# Designing an antibody against a HEPN domain-containing protein

Target, a HEPN domain-containing protein from Planctomycetia (residues unprefixed): MSDTRLMDLEAAWREREIEAAKLVADHPSTGLALRIYALEIRLKTLICKTLAIPFLPRQCKTHAIDELIVFTGFSSELDDPANAGIRQNWELLVDFARNRLNGIRYLPAGALDGDDLALYLSALDDPKDGVWTWLSRHP

Starting antibody Fv (heavy chain H: and light chain L:, each numbered sequentially): VH: QVQLQQSGPELEKPGASVKISCKASGYTFTDYHMNWVKQSHGKSLEWIGLIYPKAGVTSYNQKFRGKATLTVDKSSSTAYMDLLSLTSEDSAVYFCARTGPRPSDFGYWGSGTPVTVSS VL: DIELTQSPAIMSASPGEKVTMTCSASSSVRSVHWYQQKSGTSPKRWIYDTSNLDSGVPGRFSGSGSGNSYSLTISSVEAEDDATYYCQQSSNSPRTFGSGTKVEIK

Structure prediction before any mutation:
């Protein structure tokens, strides 16, 4: 049984955000990882909403956020010069998800540099150019 | 179009500090990361760190923590690097470099600021 | 730190020759970028994301590779190609550069 329902995805990213908020101060690597998992799940909800279907298509069962953004229908917004700051933050998070996220689970607590943490959290949450902020402007 | 104008050569004594500037023009300063790179004589390029001007958030190569401090003045579109407690090993050319559309590369480079530390 | 080893360190070529230089990473990376630096000048982005030529870069240049192994090829060198070429990665922090390949045109 592999139905991935929109309503479950909606609950799941909210749960990851709550967990991340509790962990980021004392366990920043795990907190950030949960924020990226929440981002992936949020993109999947946006895909379902764009397609107007109550479940995630099999082709969208990937962890690659740079693939998922295409299926949302919003990827072209990143090419707008007015969104250059969002584009910078998006690409930073893509690079993190591709190259560093999986390695964190094999490292001890505190392995993520504190300055890098602040950079990635800013990429998510900046009031104007945060990726999470940007995606939250969509239904 | 994009221009990064760096401050001129510095000659300093060991133990001194220096502040290097990088004035940006031709783009929205706060939208792109600004990187700093060291090039020593006979050595490859070394990434020092970056600053995201909009948030003032920095990320440093651990090798340069305590040596370099990155700041910006958004009103003048200028990035700064302070080098502290200079030694002869800090003698190099220092470049500022703005990212391209993706933050992984260095799309635009400043003219370079030579720093010479002599006893 | 991911170490990028460039080979050869120095090469000589005559105009019209094909040259290839390599960039080997100590761990797998997603892509590399290449920079050209002429004596006394700042580096210039030359090839980004492994294979994309930057604006104004002559078509005789190409980049390829994946994982641990990348290369830059000049199909038919010209006198203006006399420079040092550096590879660079940002897949892991800190960002790192290769030691450079100096191309001397006779």

All structures and effects of changes described here are computed predictions, not measurements.

## H:Y52F

Can H:Tyr52, in CDR-H2, do without its hydroxyl?

Prediction: The change is expected to hurt binding greatly, so the starting design remains the template. Tyrosine packs against and hydrogen-bonds to the target's Asn89, whereas the phenylalanine mutant has no reliable modelled placement. Only the hydroxyl differs, which suggests that this bond is an anchor.

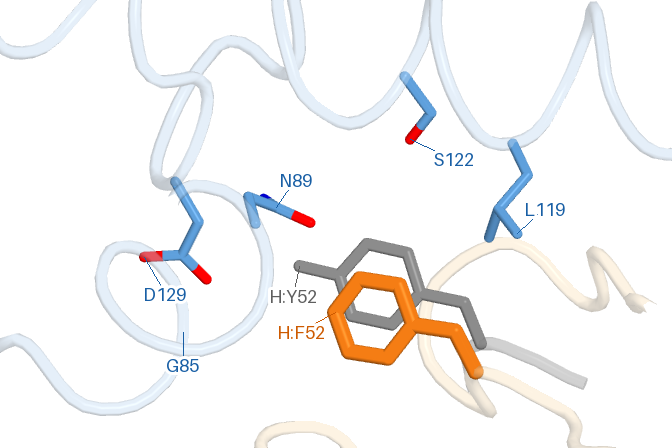
H:Y52F near Asn89, Leu119 and Ser122, with the old side chain gray, the new one orange and target residues blue. Only one of the repeated predictions is pictured each time, with dashes for its possible hydrogen bonds; the discussion ignores those that don't recur across predictions.

## H:P101Y

What happens when tyrosine replaces proline in CDR-H3?

Prediction: This is predicted to boost binding, and the mutant becomes the template. H:Pro101 offers just a backbone hydrogen bond to Gln88. Tyrosine keeps it, adds another to Arg87, packs against that arginine and hydrogen-bonds to Asp79. Its longer reach and polar tip probably let it use surface that proline cannot.

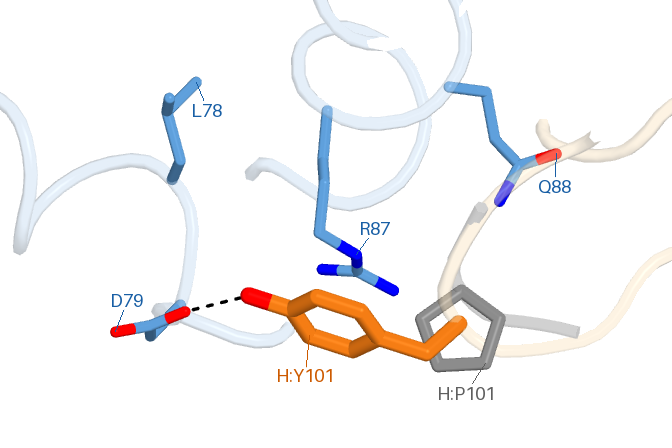
H:P101Y with Asp79, Arg87 and Gln88.

## H:V57F

Would an aromatic ring suit H:Val57 in CDR-H2?

Prediction: The mutant is far less likely to bind, by the model, and is dropped. Valine rests against Ala118 and Leu119 on a target helix. With phenylalanine, no dependable binding arrangement emerges. The ring may be too bulky, though there are no contacts to confirm this.

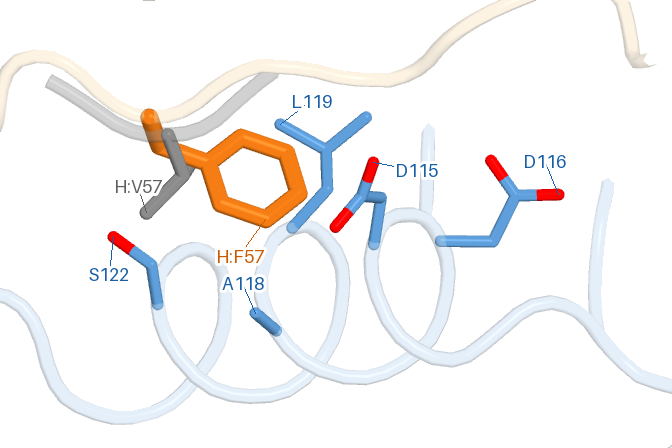
H:V57F laid onto the template's pose, near Ala118, Leu119 and Ser122.

## H:K54N

How does neutral asparagine compare with lysine in CDR-H2?

Prediction: Asparagine is expected to help, and it joins the template. H:Lys54 lies against Asp126 and Asp129 in a target loop, forming a salt bridge with the latter, but also sits near the positive Lys128. Asparagine instead hydrogen-bonds to Asp126, while H:Asp31 gains a salt bridge with Lys128. A neutral polar group seems to suit this mixture of charges better.

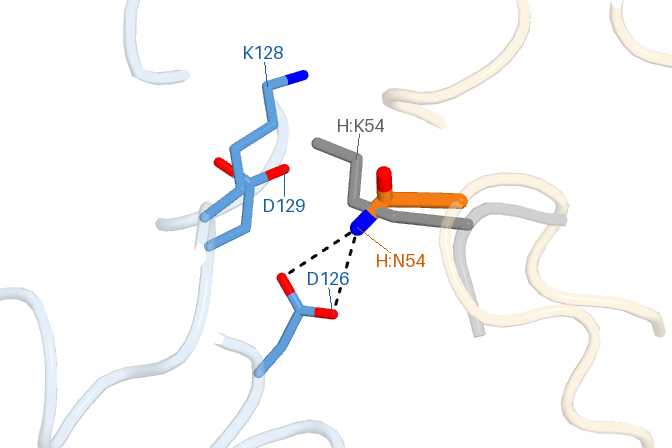
H:K54N with Asp126, Lys128 and Asp129.

## H:T99V

Can valine stand in for the similarly shaped H:Thr99 in CDR-H3?

Prediction: The swap is predicted to diminish binding sharply, so threonine stays. Threonine hydrogen-bonds to Gln88, while valine, lacking a hydroxyl, only grazes it. Gln88 also loses its contacts with H:Gly100 and H:Tyr32 and engages H:Asp31 and H:His33 instead. The hydroxyl appears to organize a network that these new contacts cannot replace.

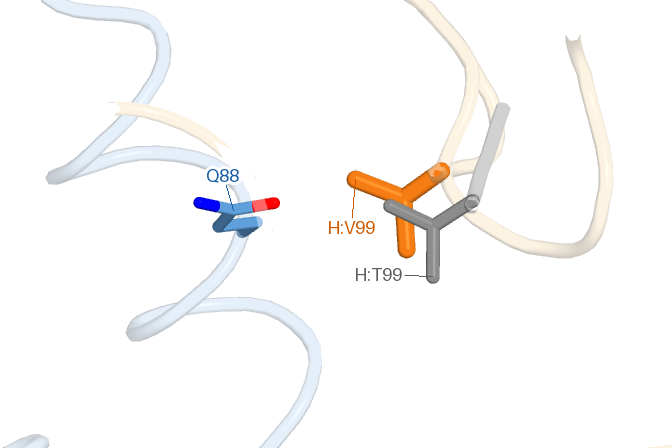
H:T99V with Gln88.

## L:N92E

What does a negative charge do in CDR-L3, near the target's Arg100?

Prediction: Binding is expected to stay about the same, and the template is unchanged. L:Asn92 only brushes Arg100, and glutamate makes no lasting target contact, although H:Tyr52 gains packing against Ser122. A nearby opposite charge does not guarantee a salt bridge.

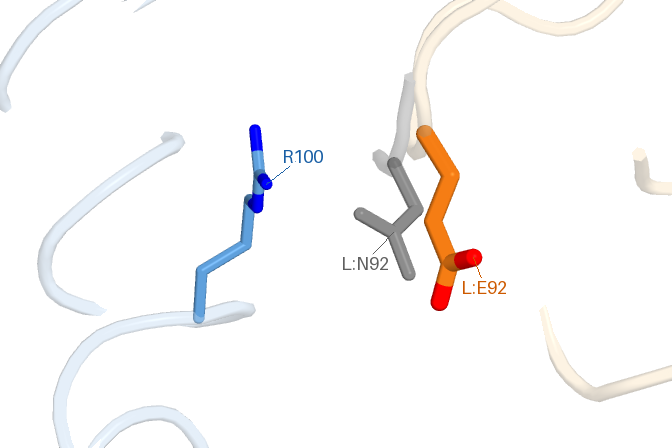
L:N92E with Arg100.

## L:S93D

How does aspartate fare at the neighboring CDR-L3 position?

Prediction: The mutant is about as likely to bind, by the model, and is not kept. L:Ser93 skims Arg100 and Asp116, while aspartate skims Tyr120. A salt bridge between L:Arg30 and Asp95 disappears at no evident cost, suggesting that this edge contributes little.

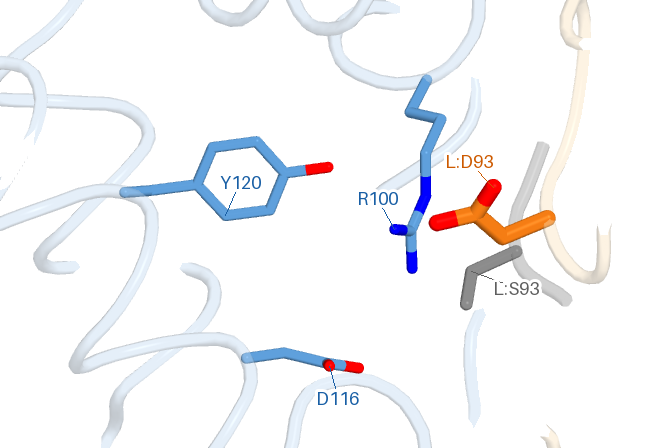
L:S93D with Arg100, Asp116 and Tyr120.

## H:H33Y

What follows from exchanging histidine for tyrosine in CDR-H1?

Prediction: The change is predicted to boost binding and is carried into the template. H:His33 makes only glancing contact with Gln88, Leu92 and Leu119. Tyrosine packs against Gln88 and Leu92 and hydrogen-bonds to Asn89, while H:Tyr52 trades its packing on Asn89 for packing on Asp126. The longer side chain probably fills a gap and brings a hydroxyl within reach of Asn89.

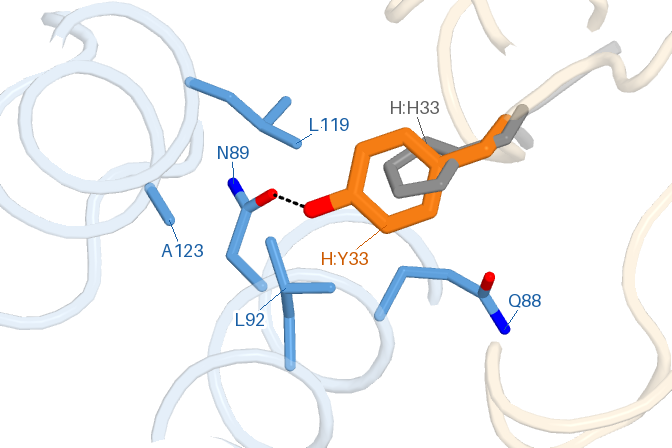
H:H33Y with Gln88, Asn89, Leu92 and Leu119.

## H:Y101R

How does arginine compare with the tyrosine now facing Asp79 from CDR-H3?

Prediction: Little change in binding is expected, so tyrosine remains. Arginine turns the hydrogen bond with Asp79 into a salt bridge, preserving both backbone bonds and the packing against Arg87. However, it puts positive charge beside Arg87, and H:Arg102 now lies near Arg98. Attraction and repulsion may roughly cancel.

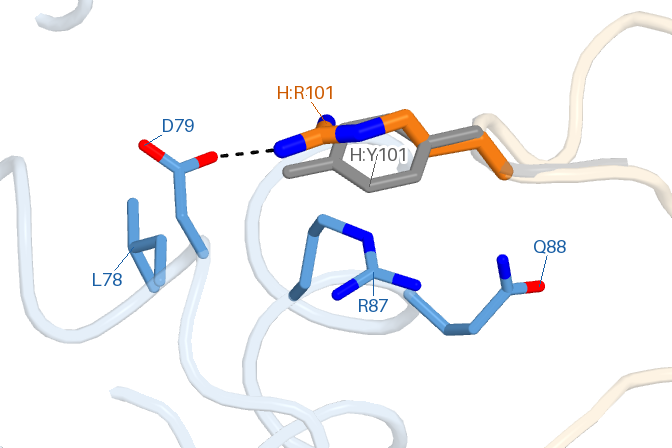
H:Y101R with Asp79, Arg87 and Gln88.

## H:D31Q

Does the charge on H:Asp31 in CDR-H1 matter?

Prediction: Glutamine is expected neither to help nor to hurt, and the template keeps aspartate. Both pack against Ala84 and Gly85. Glutamine gives up the salt bridge with Lys128, but escapes the like charge of Asp129 and hydrogen-bonds to the backbone of Ala82. This looks like an even trade.

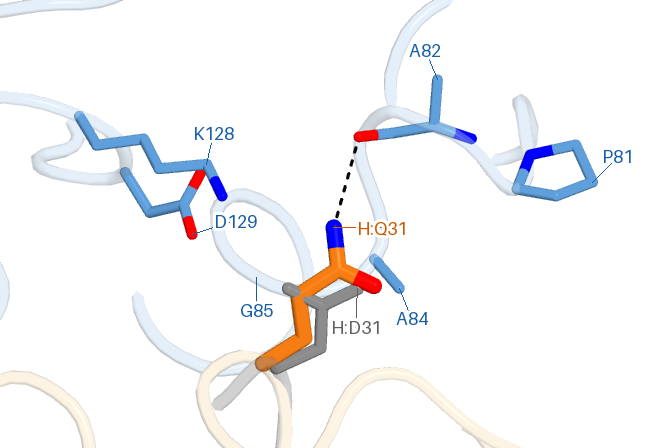
H:D31Q with Ala82, Ala84, Gly85, Lys128 and Asp129.

## H:Y33W

What about a larger ring in place of H:Tyr33 in CDR-H1?

Prediction: Tryptophan is predicted to diminish binding and is set aside. It still packs against Gln88 and Leu92 and adds Leu119, but the hydrogen bond to Asn89 is gone, as is the packing of H:Tyr52 on Asp126. Histidine also lacks that bond, so tyrosine's advantage probably comes from combining a ring with a well-placed hydroxyl.

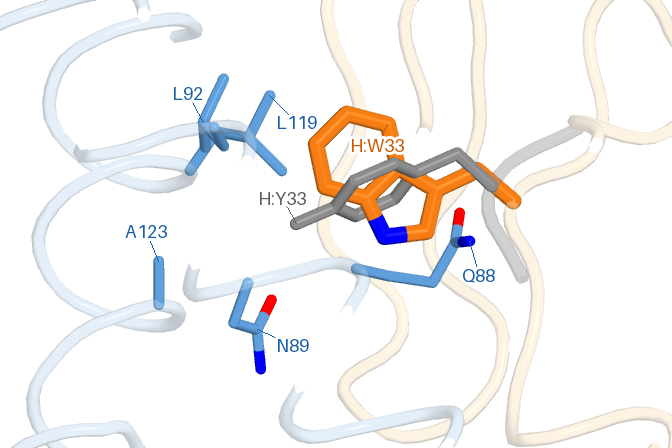
H:Y33W with Gln88, Asn89, Leu92 and Leu119.

## L:S93D with H:Tyr33 present

Does this CDR-L3 change behave differently on the updated template?

Prediction: Again, predicted binding hardly moves, and serine stays. Serine lightly touches Arg100 and Asp116, and aspartate just reaches Arg100. On neither template does the added charge find a firm partner.

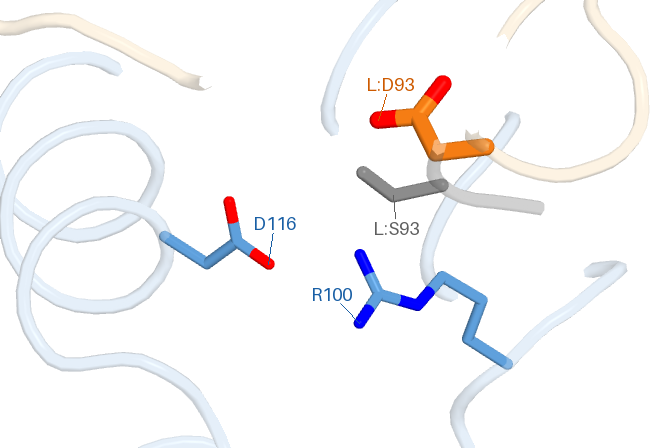
L:S93D with Arg100 and Asp116.

## H:L50I

Does it matter where the side chain of H:Leu50, in CDR-H2, branches?

Prediction: By the model, the isoleucine mutant is about equally likely to bind, and leucine is retained. Leucine packs against Leu119, while isoleucine scarcely meets it. H:Tyr33 takes up packing on Leu119, and H:Ser59 settles against Asp115 and Asp116, so the neighbors may compensate.

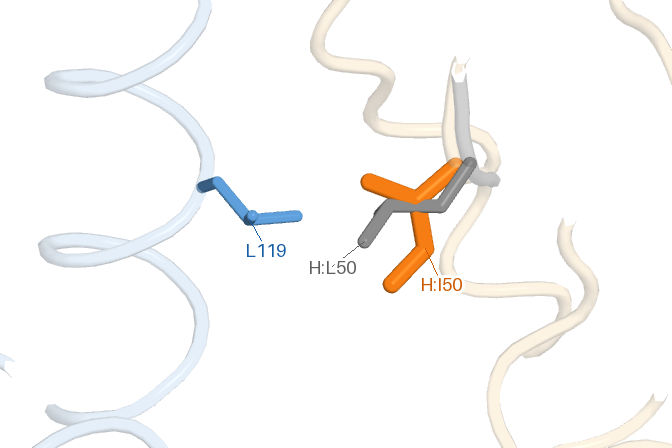
H:L50I with Leu119.

## L:S91R

What does a long, positive side chain do at L:Ser91 in CDR-L3?

Prediction: The change is expected to leave binding much as it is, and is not adopted. Serine hardly reaches Asn99, whereas arginine packs against it and forms a backbone hydrogen bond. The contacts do not explain why this brings no gain.

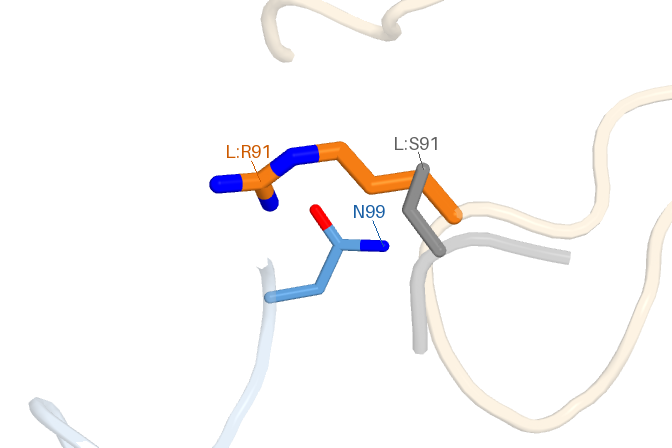
L:S91R with Asn99.

## What this target wants from a binder

The best design carries H:H33Y + H:K54N + H:P101Y. It is far more likely to bind than the starting antibody, by the model, and its interface is predicted with confidence.

Its sequence: VH: QVQLQQSGPELEKPGASVKISCKASGYTFTDYYMNWVKQSHGKSLEWIGLIYPNAGVTSYNQKFRGKATLTVDKSSSTAYMDLLSLTSEDSAVYFCARTGYRPSDFGYWGSGTPVTVSS VL: DIELTQSPAIMSASPGEKVTMTCSASSSVRSVHWYQQKSGTSPKRWIYDTSNLDSGVPGRFSGSGSGNSYSLTISSVEAEDDATYYCQQSSNSPRTFGSGTKVEIK

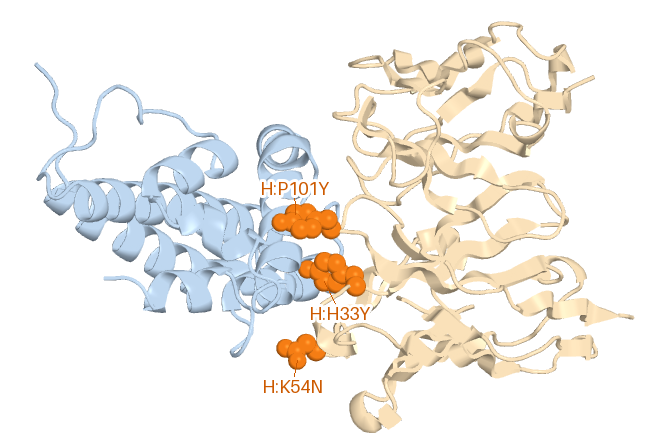
The whole final complex, with the target pale blue, the binder pale orange and side chains that differ from the start as orange spheres.

The predictions favor a heavy-chain interface centered on the target's Gln88 and Asn89, with hydroxyls in the right places: H:Thr99 for Gln88, and H:Tyr33 and H:Tyr52 for Asn89. At H:101 they favor a long side chain that lies along Arg87 and bonds to Asp79, with tyrosine and arginine performing alike. The mixed charges of the loop from Asp126 to Asp129 suit a neutral, polar H:Asn54. Against Leu119, the preference is for modest aliphatic groups: valine at H:57, and leucine or isoleucine at H:50.

H:Arg65 forms modelled salt bridges with Asp113 and Asp115, as does H:Arg102 with Glu91, and H:Ser59 hydrogen-bonds to Asp116, though the importance of these contacts is untested.

The predictions argue against removing the hydroxyl at H:52 or H:99, and against phenylalanine at H:57 or tryptophan at H:33. They show no gain from the charges tried at L:91 to L:93, or from neutralizing H:Asp31.